# Questions at the Interface: A Nanobody Meets a PilZ Domain

The target is a PilZ domain-containing protein from Gammaproteobacteria.

Target sequence: MSSDRRAYLRTALNAKVRVTHPTLGERVYNTRDISDGGVFVVSEEGERPNIGDRVQVQVQGLPVPAPILDMEVVRMTVDGFGLQFVNE

Starting binder, a nanobody, with each chain numbered sequentially from its first residue: EVQLVESGGGLVQAGGSLRLSCAASGFSFSIALVTWYRQAPGKEREWVAAITTQPYPSYADSVKGRFTISRDNSKNTVYLQMNSLKPEDTAVYYCNVFKFSGDIPGKEYWGQGTQVTVSS

The predicted pose of the binder on its target:
């Protein structure tokens, strides 16, 4: 039932993000569901940033290069971590 | 229902200024990312400035110090102030909104573009 819809959504939204962290370096992650104003990054356990860390994020796979965004780690779960745009 | 309308382009002499506007309808700018792109003839489209709902803006190196992106929440509008314009800034400028919201993964919207021509 949902497979055709998933194909369209994946084409438009199956974006990966490059996350650059000051000490952990640069890694590319798959993204998942998000509340307004942020993005959830799928990550296995291991080397992960900490809540409060600032990172640079660039959406990958778009037909034009995306801007580099400043974001903050605000949530951590077993499945990954959540990022929000920097608030003052 | 979602519409983005760019305006403010035109012809200007080198060293001059223009202010572009991107007005949105059909959603609020609580959507995460608004980006100005430009495309010169024969070149690839490139980003120049981006702003989020809490506006620490980002700029491409080629425009830093000359362009300023800002937003006016009361008008649901994002602006690009372009100062010290150079002939190489000549391009069609596009407003882009990328949304990372909800159970529907991020969705991208484009405006129709506004022409900026900088004469020497």
């Amino acid at each position: 039932m949902s497979s055709d819809r998933r194909a369209y959504l994946r084409t438009a939204l199956n974006a990966k993000v490059r996350v650059t962290h000051p000490t952990l370096g640069e890694r590319v992650y798959n993204t998942r569901d998000i509340s307004d104003g942020g993005v959830f990054v799928v990550s296995e356990e291991g080397e992960r940033p900490n809540i409060g860390d600032r990172v640079q994020v660039q959406v990958q796979g778009l037909p034009v290069p995306a801007p580099i965004l400043d974001m903050e780690v605000v949530r951590m779960t077993v499945d990954g971590f959540g990022l929000q745009f920097v608030n003052e | 229902e979602v519409q983005l309308v760019e305006s403010g382009g035109g012809l200007v002499q080198a060293g001059g200024s223009l202010r572009l506007s991107c007005a949105a309808s059909g959603f609020s700018f609580s959507i995460a990312l608004v980006t100005w792109y430009r495309q010169a003839p024969g070149k690839e489209r490139e980003w120049v400035a981006a702003i989020t709902t809490q506006p620490y803006p980002s700029y491409a190196d080629s425009v830093k110090g000359r362009f300023t992106i800002s937003r006016d929440n009361s008008k649901n509008t994002v602006y690009l102030q372009m100062n010290s314009l150079k002939p190489e800034d000549t391009a069609v400028y596009y407003c882009n909104v990328f949304k990372f919201s909800g159970d529907i993964p991020g969705k991208e919207y484009w405006g129709q573009g506004t022409q900026v021509t900088v004469s020497s």

Every structure and binding outcome here is computed by a model; none is a laboratory measurement.

## Second and third loops

Q: Starting from the sequence above as the baseline, is T52N in CDR2, together with F100I and P105R in CDR3, likely to strengthen binding?

A: No, it probably weakens it. The baseline's modelled pose is too uncertain to read contacts from, and so is this design's. Nothing at the interface can therefore explain the result, and the three substitutions cannot be told apart. The baseline stays as it was.

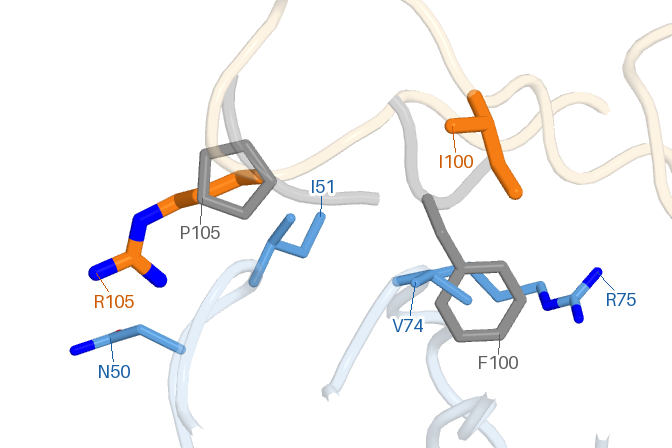
T52N design, close-up of F100I and P105R: old side chains gray, new ones orange, and target residues Asn50, Ile51, Val74 and Arg75 blue. These views use one predicted model apiece and draw its polar contacts as dashes; some don't hold up in repeat predictions, and the text doesn't count them.

Q: True or false: the variant with T52N, F100I and S101D would outperform the baseline in binding the target?

A: False, it is predicted to underperform. Thr52 and Phe100 change as before, while Ser101, also in CDR3, becomes a negatively charged Asp. Neither version has a dependable pose, so the contacts are silent on the cause. The baseline is kept.

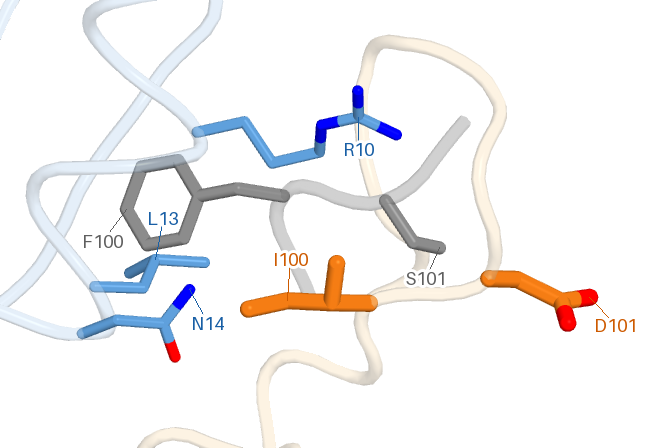
Close-up of F100I and S101D, with target residues Arg10, Leu13 and Asn14.

## First and third loops

Q: Tighter or looser binding after S30R in CDR1 and P105Q in CDR3?

A: Neither, really; the model ranks the two about level. Arg30 finds no lasting contact with the target. Gln105 does settle against the target's Arg10, but a polar side chain beside a charged one may add little here. With no gain predicted, neither substitution is carried forward.

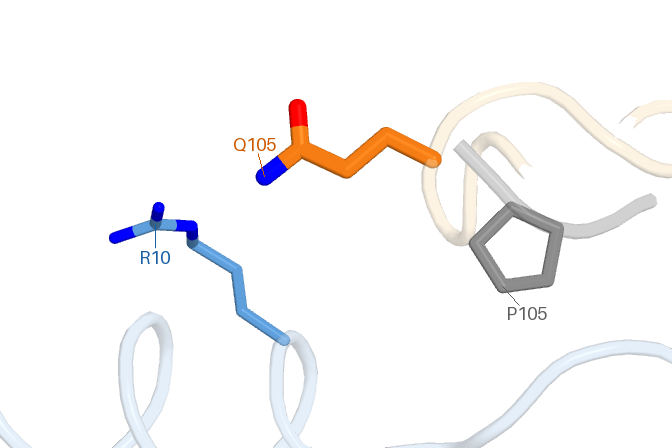
Close-up of P105Q beside target residue Arg10.

Q: What does L33Y in CDR1, paired with P105G in CDR3, do to the binder's affinity for the target?

A: It lowers it, by prediction. Tyr33 is larger than Leu33 and brings a hydroxyl, while Gly105 swaps a rigid residue for a flexible one. Which matters more is unknown, since no reliable pose shows either residue's contacts. The baseline does not change.

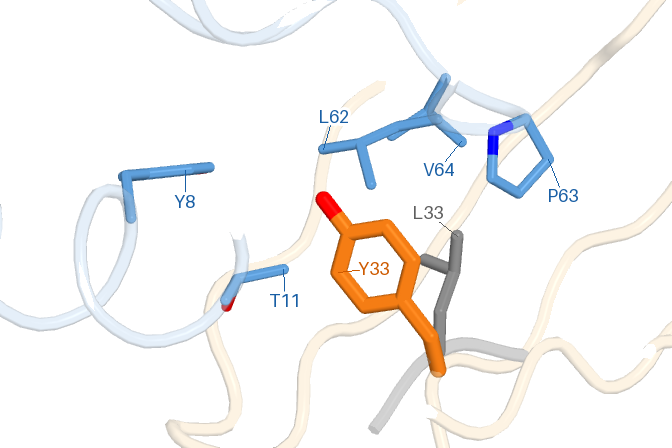
Close-up of L33Y, with target residues Tyr8, Thr11, Leu62, Pro63 and Val64.

Q: Would A32L in CDR1, T52N in CDR2 and G106L in CDR3 tighten or loosen the grip on the target?

A: Loosen it, the model expects. Two of the three substitutions add nonpolar bulk, yet the design ranks below the baseline. Its placement on the target is unclear, so there is no seeing where that bulk goes. All three are set aside.

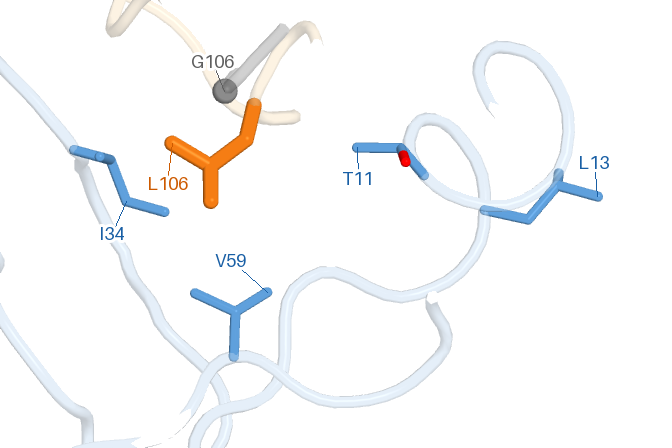
Close-up of G106L, with target residues Thr11, Leu13, Ile34 and Val59.

Q: Consider S30N and A32R in CDR1 with G106T in CDR3. Do they raise, lower or preserve binding to the target?

A: They lower it, according to the prediction. Arg32 puts a long, charged side chain where a small Ala was, and the other two changes add polar groups. No trustworthy contacts link any of them to the loss. The baseline remains the starting sequence.

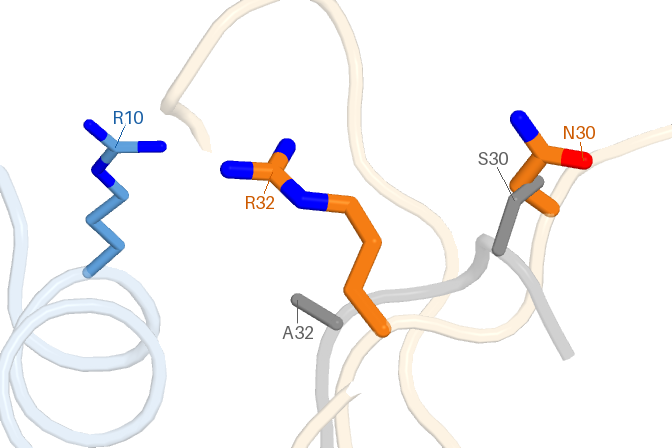
Close-up of S30N and A32R, with target residue Arg10.

Q: Is L33Y in CDR1 with F98Y in CDR3 likely to strengthen binding?

A: No, it probably weakens it. Tyr33 appears here with a different partner from before, and again the design falls behind. That makes Tyr33 a suspect, not a proven cause, because F98Y also adds a hydroxyl to a nonpolar ring. The pose is too vague to decide, and the baseline holds.

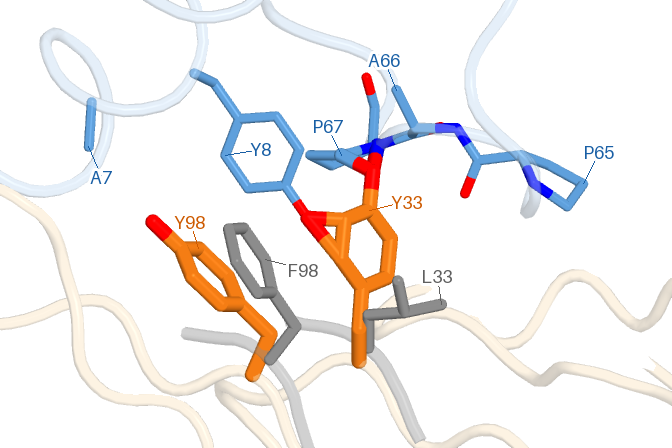
Close-up of L33Y and F98Y, with target residues Ala7, Tyr8, Pro65, Ala66 and Pro67.

Q: True or false: the variant with F100L, I104L and P105L, all in CDR3, would outperform the baseline in binding the target?

A: False, it is predicted to underperform. All three positions end up as Leu, so the loop stays nonpolar but loses an aromatic ring and a rigid Pro. Without a confident pose, neither loss can be tied to a contact. The substitutions are dropped.

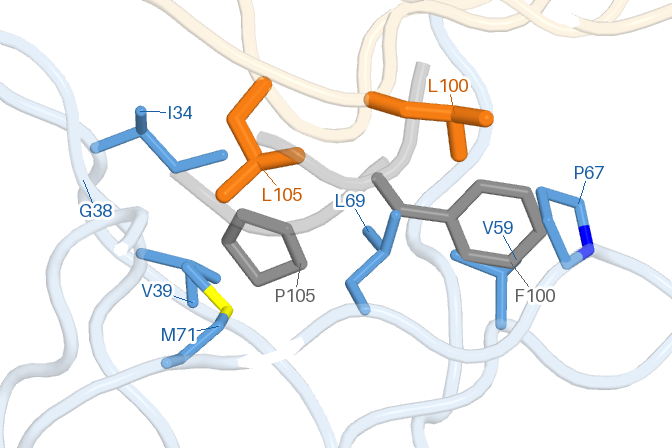
Close-up of F100L and P105L, with target residues including Ile34, Val59, Pro67 and Leu69.

Q: Tighter or looser binding after S30R in CDR1 and I104G in CDR3?

A: Tighter, by prediction, and both substitutions join the baseline. Neither Arg30 nor Gly104 keeps a steady contact with the target, so direct contacts do not explain the gain. Perhaps removing Ile104's bulk lets CDR3 settle differently. Arg30 was also present in the earlier design that merely drew level, but its partner there was Gln105, so credit cannot be assigned. The new baseline does have a pose whose contacts can be read.

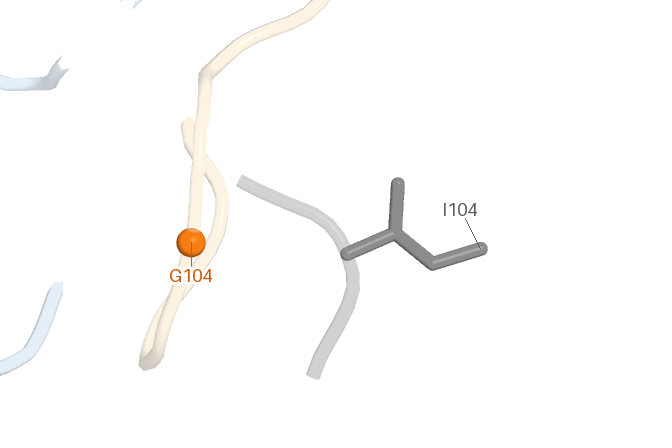
Close-up of I104G, where no target residue lies close enough to be drawn.

## Second loop

Q: What do A50G and T53S, both in CDR2, do to the binder's affinity for the target?

A: They lower it, and the predicted drop is large. In the baseline, Ala50 sits against the target's Pro67, while Thr53 lies against Asp36 and its side chain hydrogen-bonds to that residue's backbone. The new design has no clear pose in which to find these contacts. Gly50 has no side chain to offer Pro67, which may contribute. Ser53 keeps a hydroxyl, so its part is harder to judge. The baseline stands.

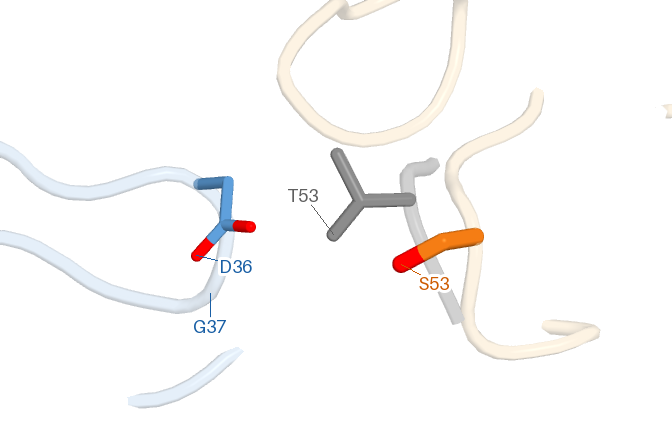
Close-up of T53S, with target residues Asp36 and Gly37.

Q: Would T52Q in CDR2, with F100L and K107R in CDR3, tighten or loosen the grip on the target?

A: Loosen it, and by a wide margin in the prediction. Baseline Thr52 rests on the target's Phe85, Phe100 covers Ile34 and Val59, and Lys107 only grazes Thr11. None of these contacts can be confirmed in the new design. Losing Phe100's aromatic ring is one plausible reason, though the three changes are not separated. None is kept.

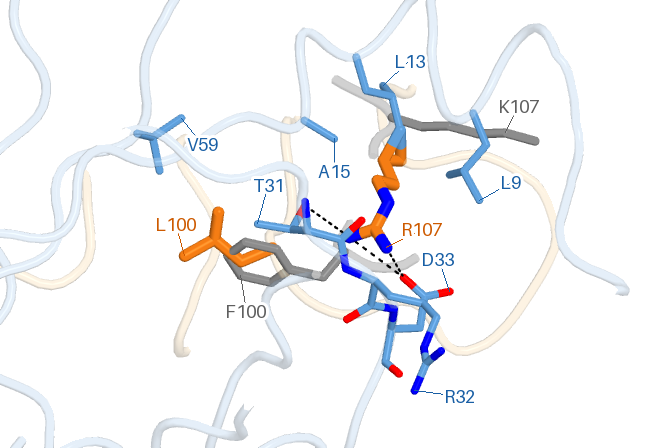
Close-up of F100L and K107R, with target residues including Leu13, Arg32, Asp33 and Val59.

Q: Consider S58N in CDR2, made alone. Does it raise, lower or preserve binding to the target?

A: It lowers it, by prediction. Ser58 makes only slight contact with the target's Ile68 and Leu69 in this baseline, and Asn58 has no confidently placed contacts at all. As the only change, it does account for the drop, but such a faint starting contact does not reveal why. Ser58 stays.

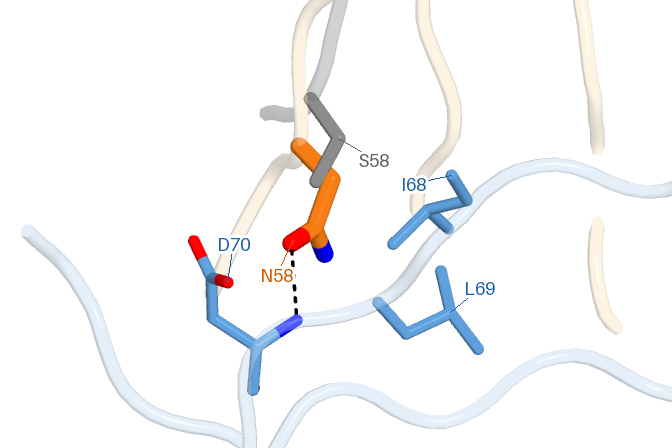
Close-up of S58N, with target residues Ile68, Leu69 and Asp70.

Q: Is the CDR2 trio A50L, T53V and Y56F likely to strengthen binding?

A: No, it probably weakens it. The baseline has Ala50 on the target's Pro67, Thr53 bonded to the backbone of Asp36, and Tyr56 against Phe85, Val86 and Asn87. The new pose is too uncertain to show what survives. Val53 cannot make a side-chain hydrogen bond, which may cost something, but the other two changes could matter as much. The baseline is unchanged.

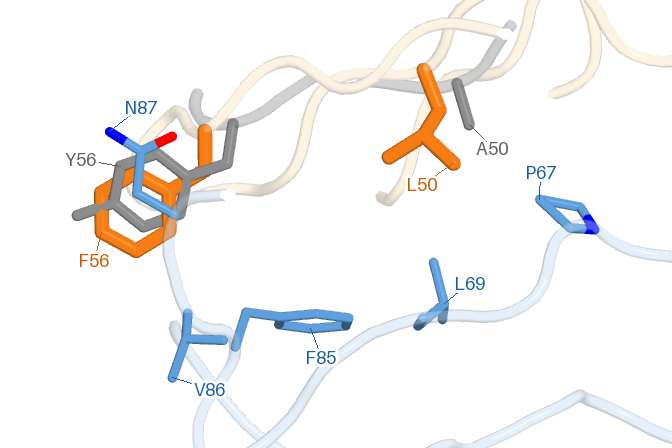
Close-up of A50L and Y56F, with target residues Pro67, Leu69, Phe85, Val86 and Asn87.

## Third loop and its neighbours

Q: True or false: the variant with F100I, P105R and G106L in CDR3 would outperform the baseline in binding the target?

A: False, it is predicted to underperform. Pro105 lies against the target's Ala12 and Leu13 in the baseline, and Gly106 shares a backbone-to-backbone hydrogen bond with Leu13. Phe100 again covers Ile34 and Val59. These contacts cannot be traced in the new design. Arg105 would bring charge to a nonpolar spot, a possible reason, but the trio is not untangled. The baseline is retained.

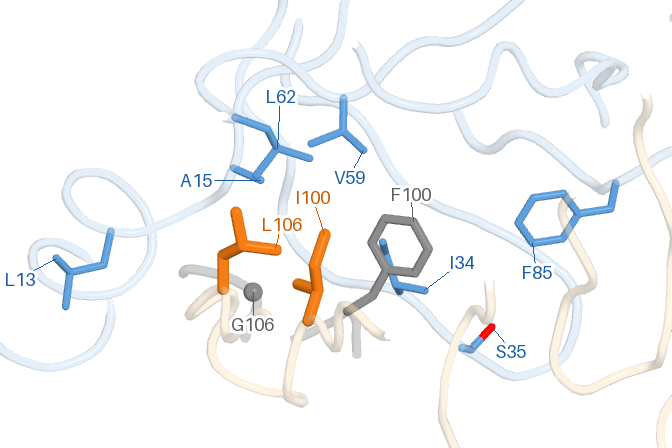
Close-up of F100I and G106L, with target residues including Leu13, Ile34, Val59 and Phe85.

Q: Tighter or looser binding after L33I in CDR1 with F98N and E108G in CDR3?

A: Looser, and the predicted loss is large. In the baseline, Leu33 meets the target's Leu69, and Phe98 reaches Leu13, Val59 and Leu62. Glu108 has only slight contacts around Leu9 to Thr11 and Leu62 to Pro63. The variant's pose is unclear. Polar Asn98 looks ill-suited to Phe98's nonpolar neighbours, although L33I and E108G may share the blame. Nothing is carried forward.

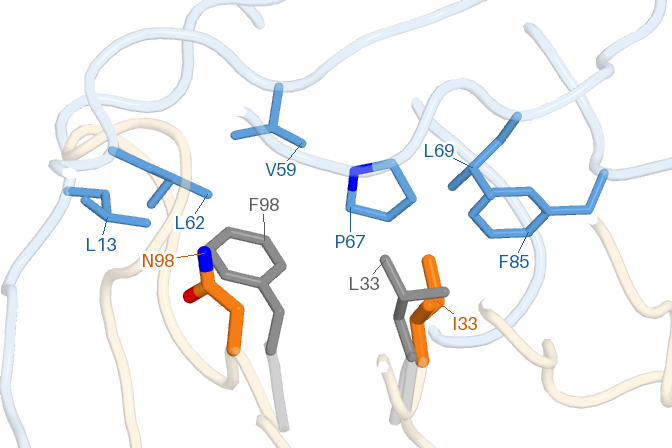
Close-up of L33I and F98N, with target residues including Leu13, Val59, Leu62 and Leu69.

Q: What do Y56G in CDR2 and S101Q with G102T in CDR3 do to the binder's affinity for the target?

A: They lower it, with a large predicted drop. Tyr56 lies on the target's Phe85, Val86 and Asn87 in the baseline, whereas Ser101 and Gly102 make only light contact around Arg32 to Ile34. No dependable contacts remain to compare. Gly56 removes the whole aromatic side chain, probably a serious loss, but the design does not isolate it. The baseline persists.

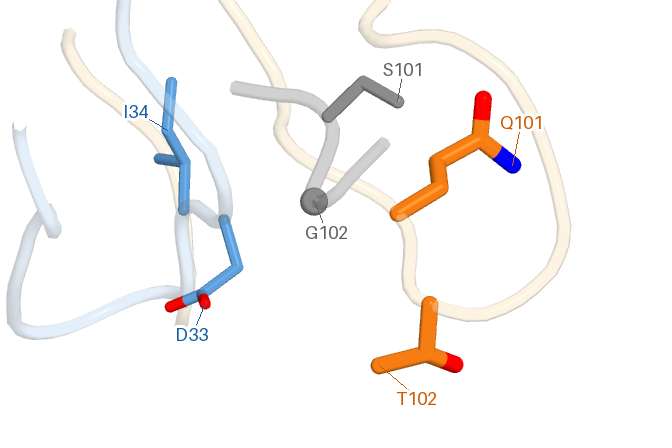
Close-up of S101Q and G102T, with target residues Asp33 and Ile34.

Q: Would L33V in CDR1, with F98L and G106L in CDR3, tighten or loosen the grip on the target?

A: Tighten it, and by a large predicted margin, so all three substitutions enter the baseline. Val33 now meets the target's Phe85 as well as Leu69. Leu98 keeps Leu62 but gives up Leu13 and Val59. Leu106 loses Gly106's backbone bond to Leu13 and gains only light contact with Ile34 and Val59. The whole pose shifts, so the gain may come from a better overall fit of small nonpolar side chains, not from any one of them.

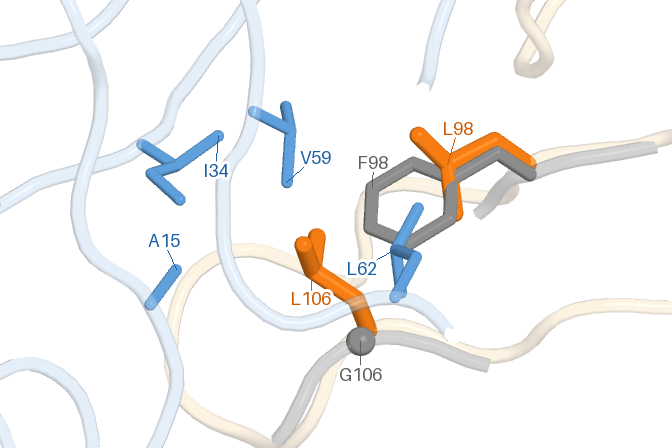
Close-up of F98L and G106L, with target residues Ala15, Ile34, Val59 and Leu62.

## Second loop, position 58

Q: Consider S58N in CDR2, alone again but on the updated baseline. Does it raise, lower or preserve binding to the target?

A: It raises it, the model predicts, and Asn58 is carried forward. In the shifted pose, Ser58's side chain hydrogen-bonds to the backbone of the target's Ile68. Asn58 bonds instead to the backbone of Asp70 and also rests on Leu69. Nearby, the binder's Gln54 gains contact with Asn87. Asn's longer polar side chain probably lets it do both jobs. The same substitution lowered predicted binding before the pose shifted, so its value depends on its surroundings.

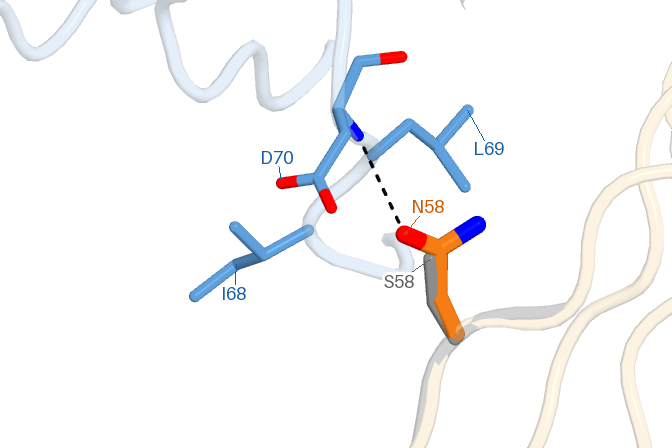
Close-up of S58N on the updated baseline, with target residues Ile68, Leu69 and Asp70.

## The complete interface

The best design overall is this last one, which carries S30R, L33V, S58N, F98L, I104G and G106L. It is predicted to bind far better than the starting sequence, and its modelled interface is moderately confident.

Final binder sequence: EVQLVESGGGLVQAGGSLRLSCAASGFSFRIAVVTWYRQAPGKEREWVAAITTQPYPNYADSVKGRFTISRDNSKNTVYLQMNSLKPEDTAVYYCNVLKFSGDGPLKEYWGQGTQVTVSS

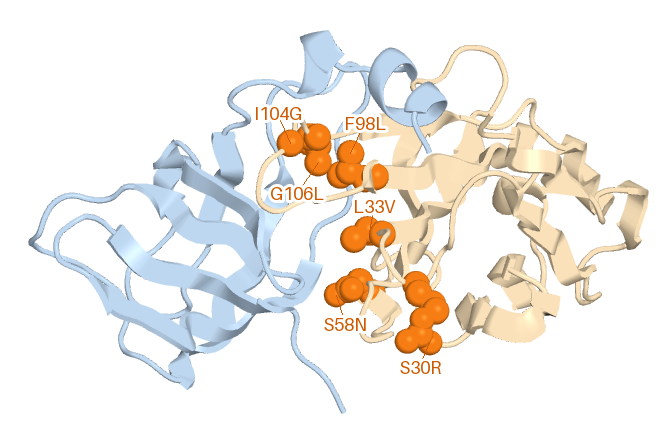
The whole final complex, with the target pale blue, the binder pale orange, and the side chains that differ from the start shown as orange spheres.

## What this target wants from a binder

The predictions favor a mostly nonpolar surface, with a few polar side chains at its edge. At the centre, Val33 meets the target's Leu69 and Phe85, and small Ala50 meets Pro67. Designs with Tyr or Ile at 33, or with Gly or Leu at 50, all rank lower, though always with other changes present.

In CDR3, position 98 favors a nonpolar side chain: Leu98 covers Leu62, while the designs with Asn or Tyr there lose ground. Position 100 favors Phe, which reaches Ile34 and Phe85. Every design with Ile or Leu at 100 ranks lower, again never with that change alone. Gly102 joins Ile34 through a backbone-to-backbone hydrogen bond, a reason for caution about replacing it.

In CDR2, Thr52 and Gln54 rest on Phe85, and Tyr56 lies against Asp70, Val86 and Glu88. Keeping Thr52 and Tyr56 is the safer course, since their replacements appear only in weaker designs. Asn58 is the best-isolated lesson: it helps in the final pose, yet hurt in an earlier one.

The framework contributes too. Tyr37, Arg45 and Trp110 gather on Val64, Tyr37 also bonds to the backbone of Pro65, and Trp47 covers Ala66 to Ile68. None of these was varied, so their importance is inferred from contacts alone.

What to avoid is less certain. Arg105 appears only in weaker designs, as do Gly105 and Leu105, whereas Gln105 is neutral alongside Arg30. Leu106 fails in two combinations and succeeds in a third. Arg30 and Gly104 arrive with a gain but show no steady contact. For such positions, the predictions favor testing each substitution alone, and testing it again whenever the pose moves.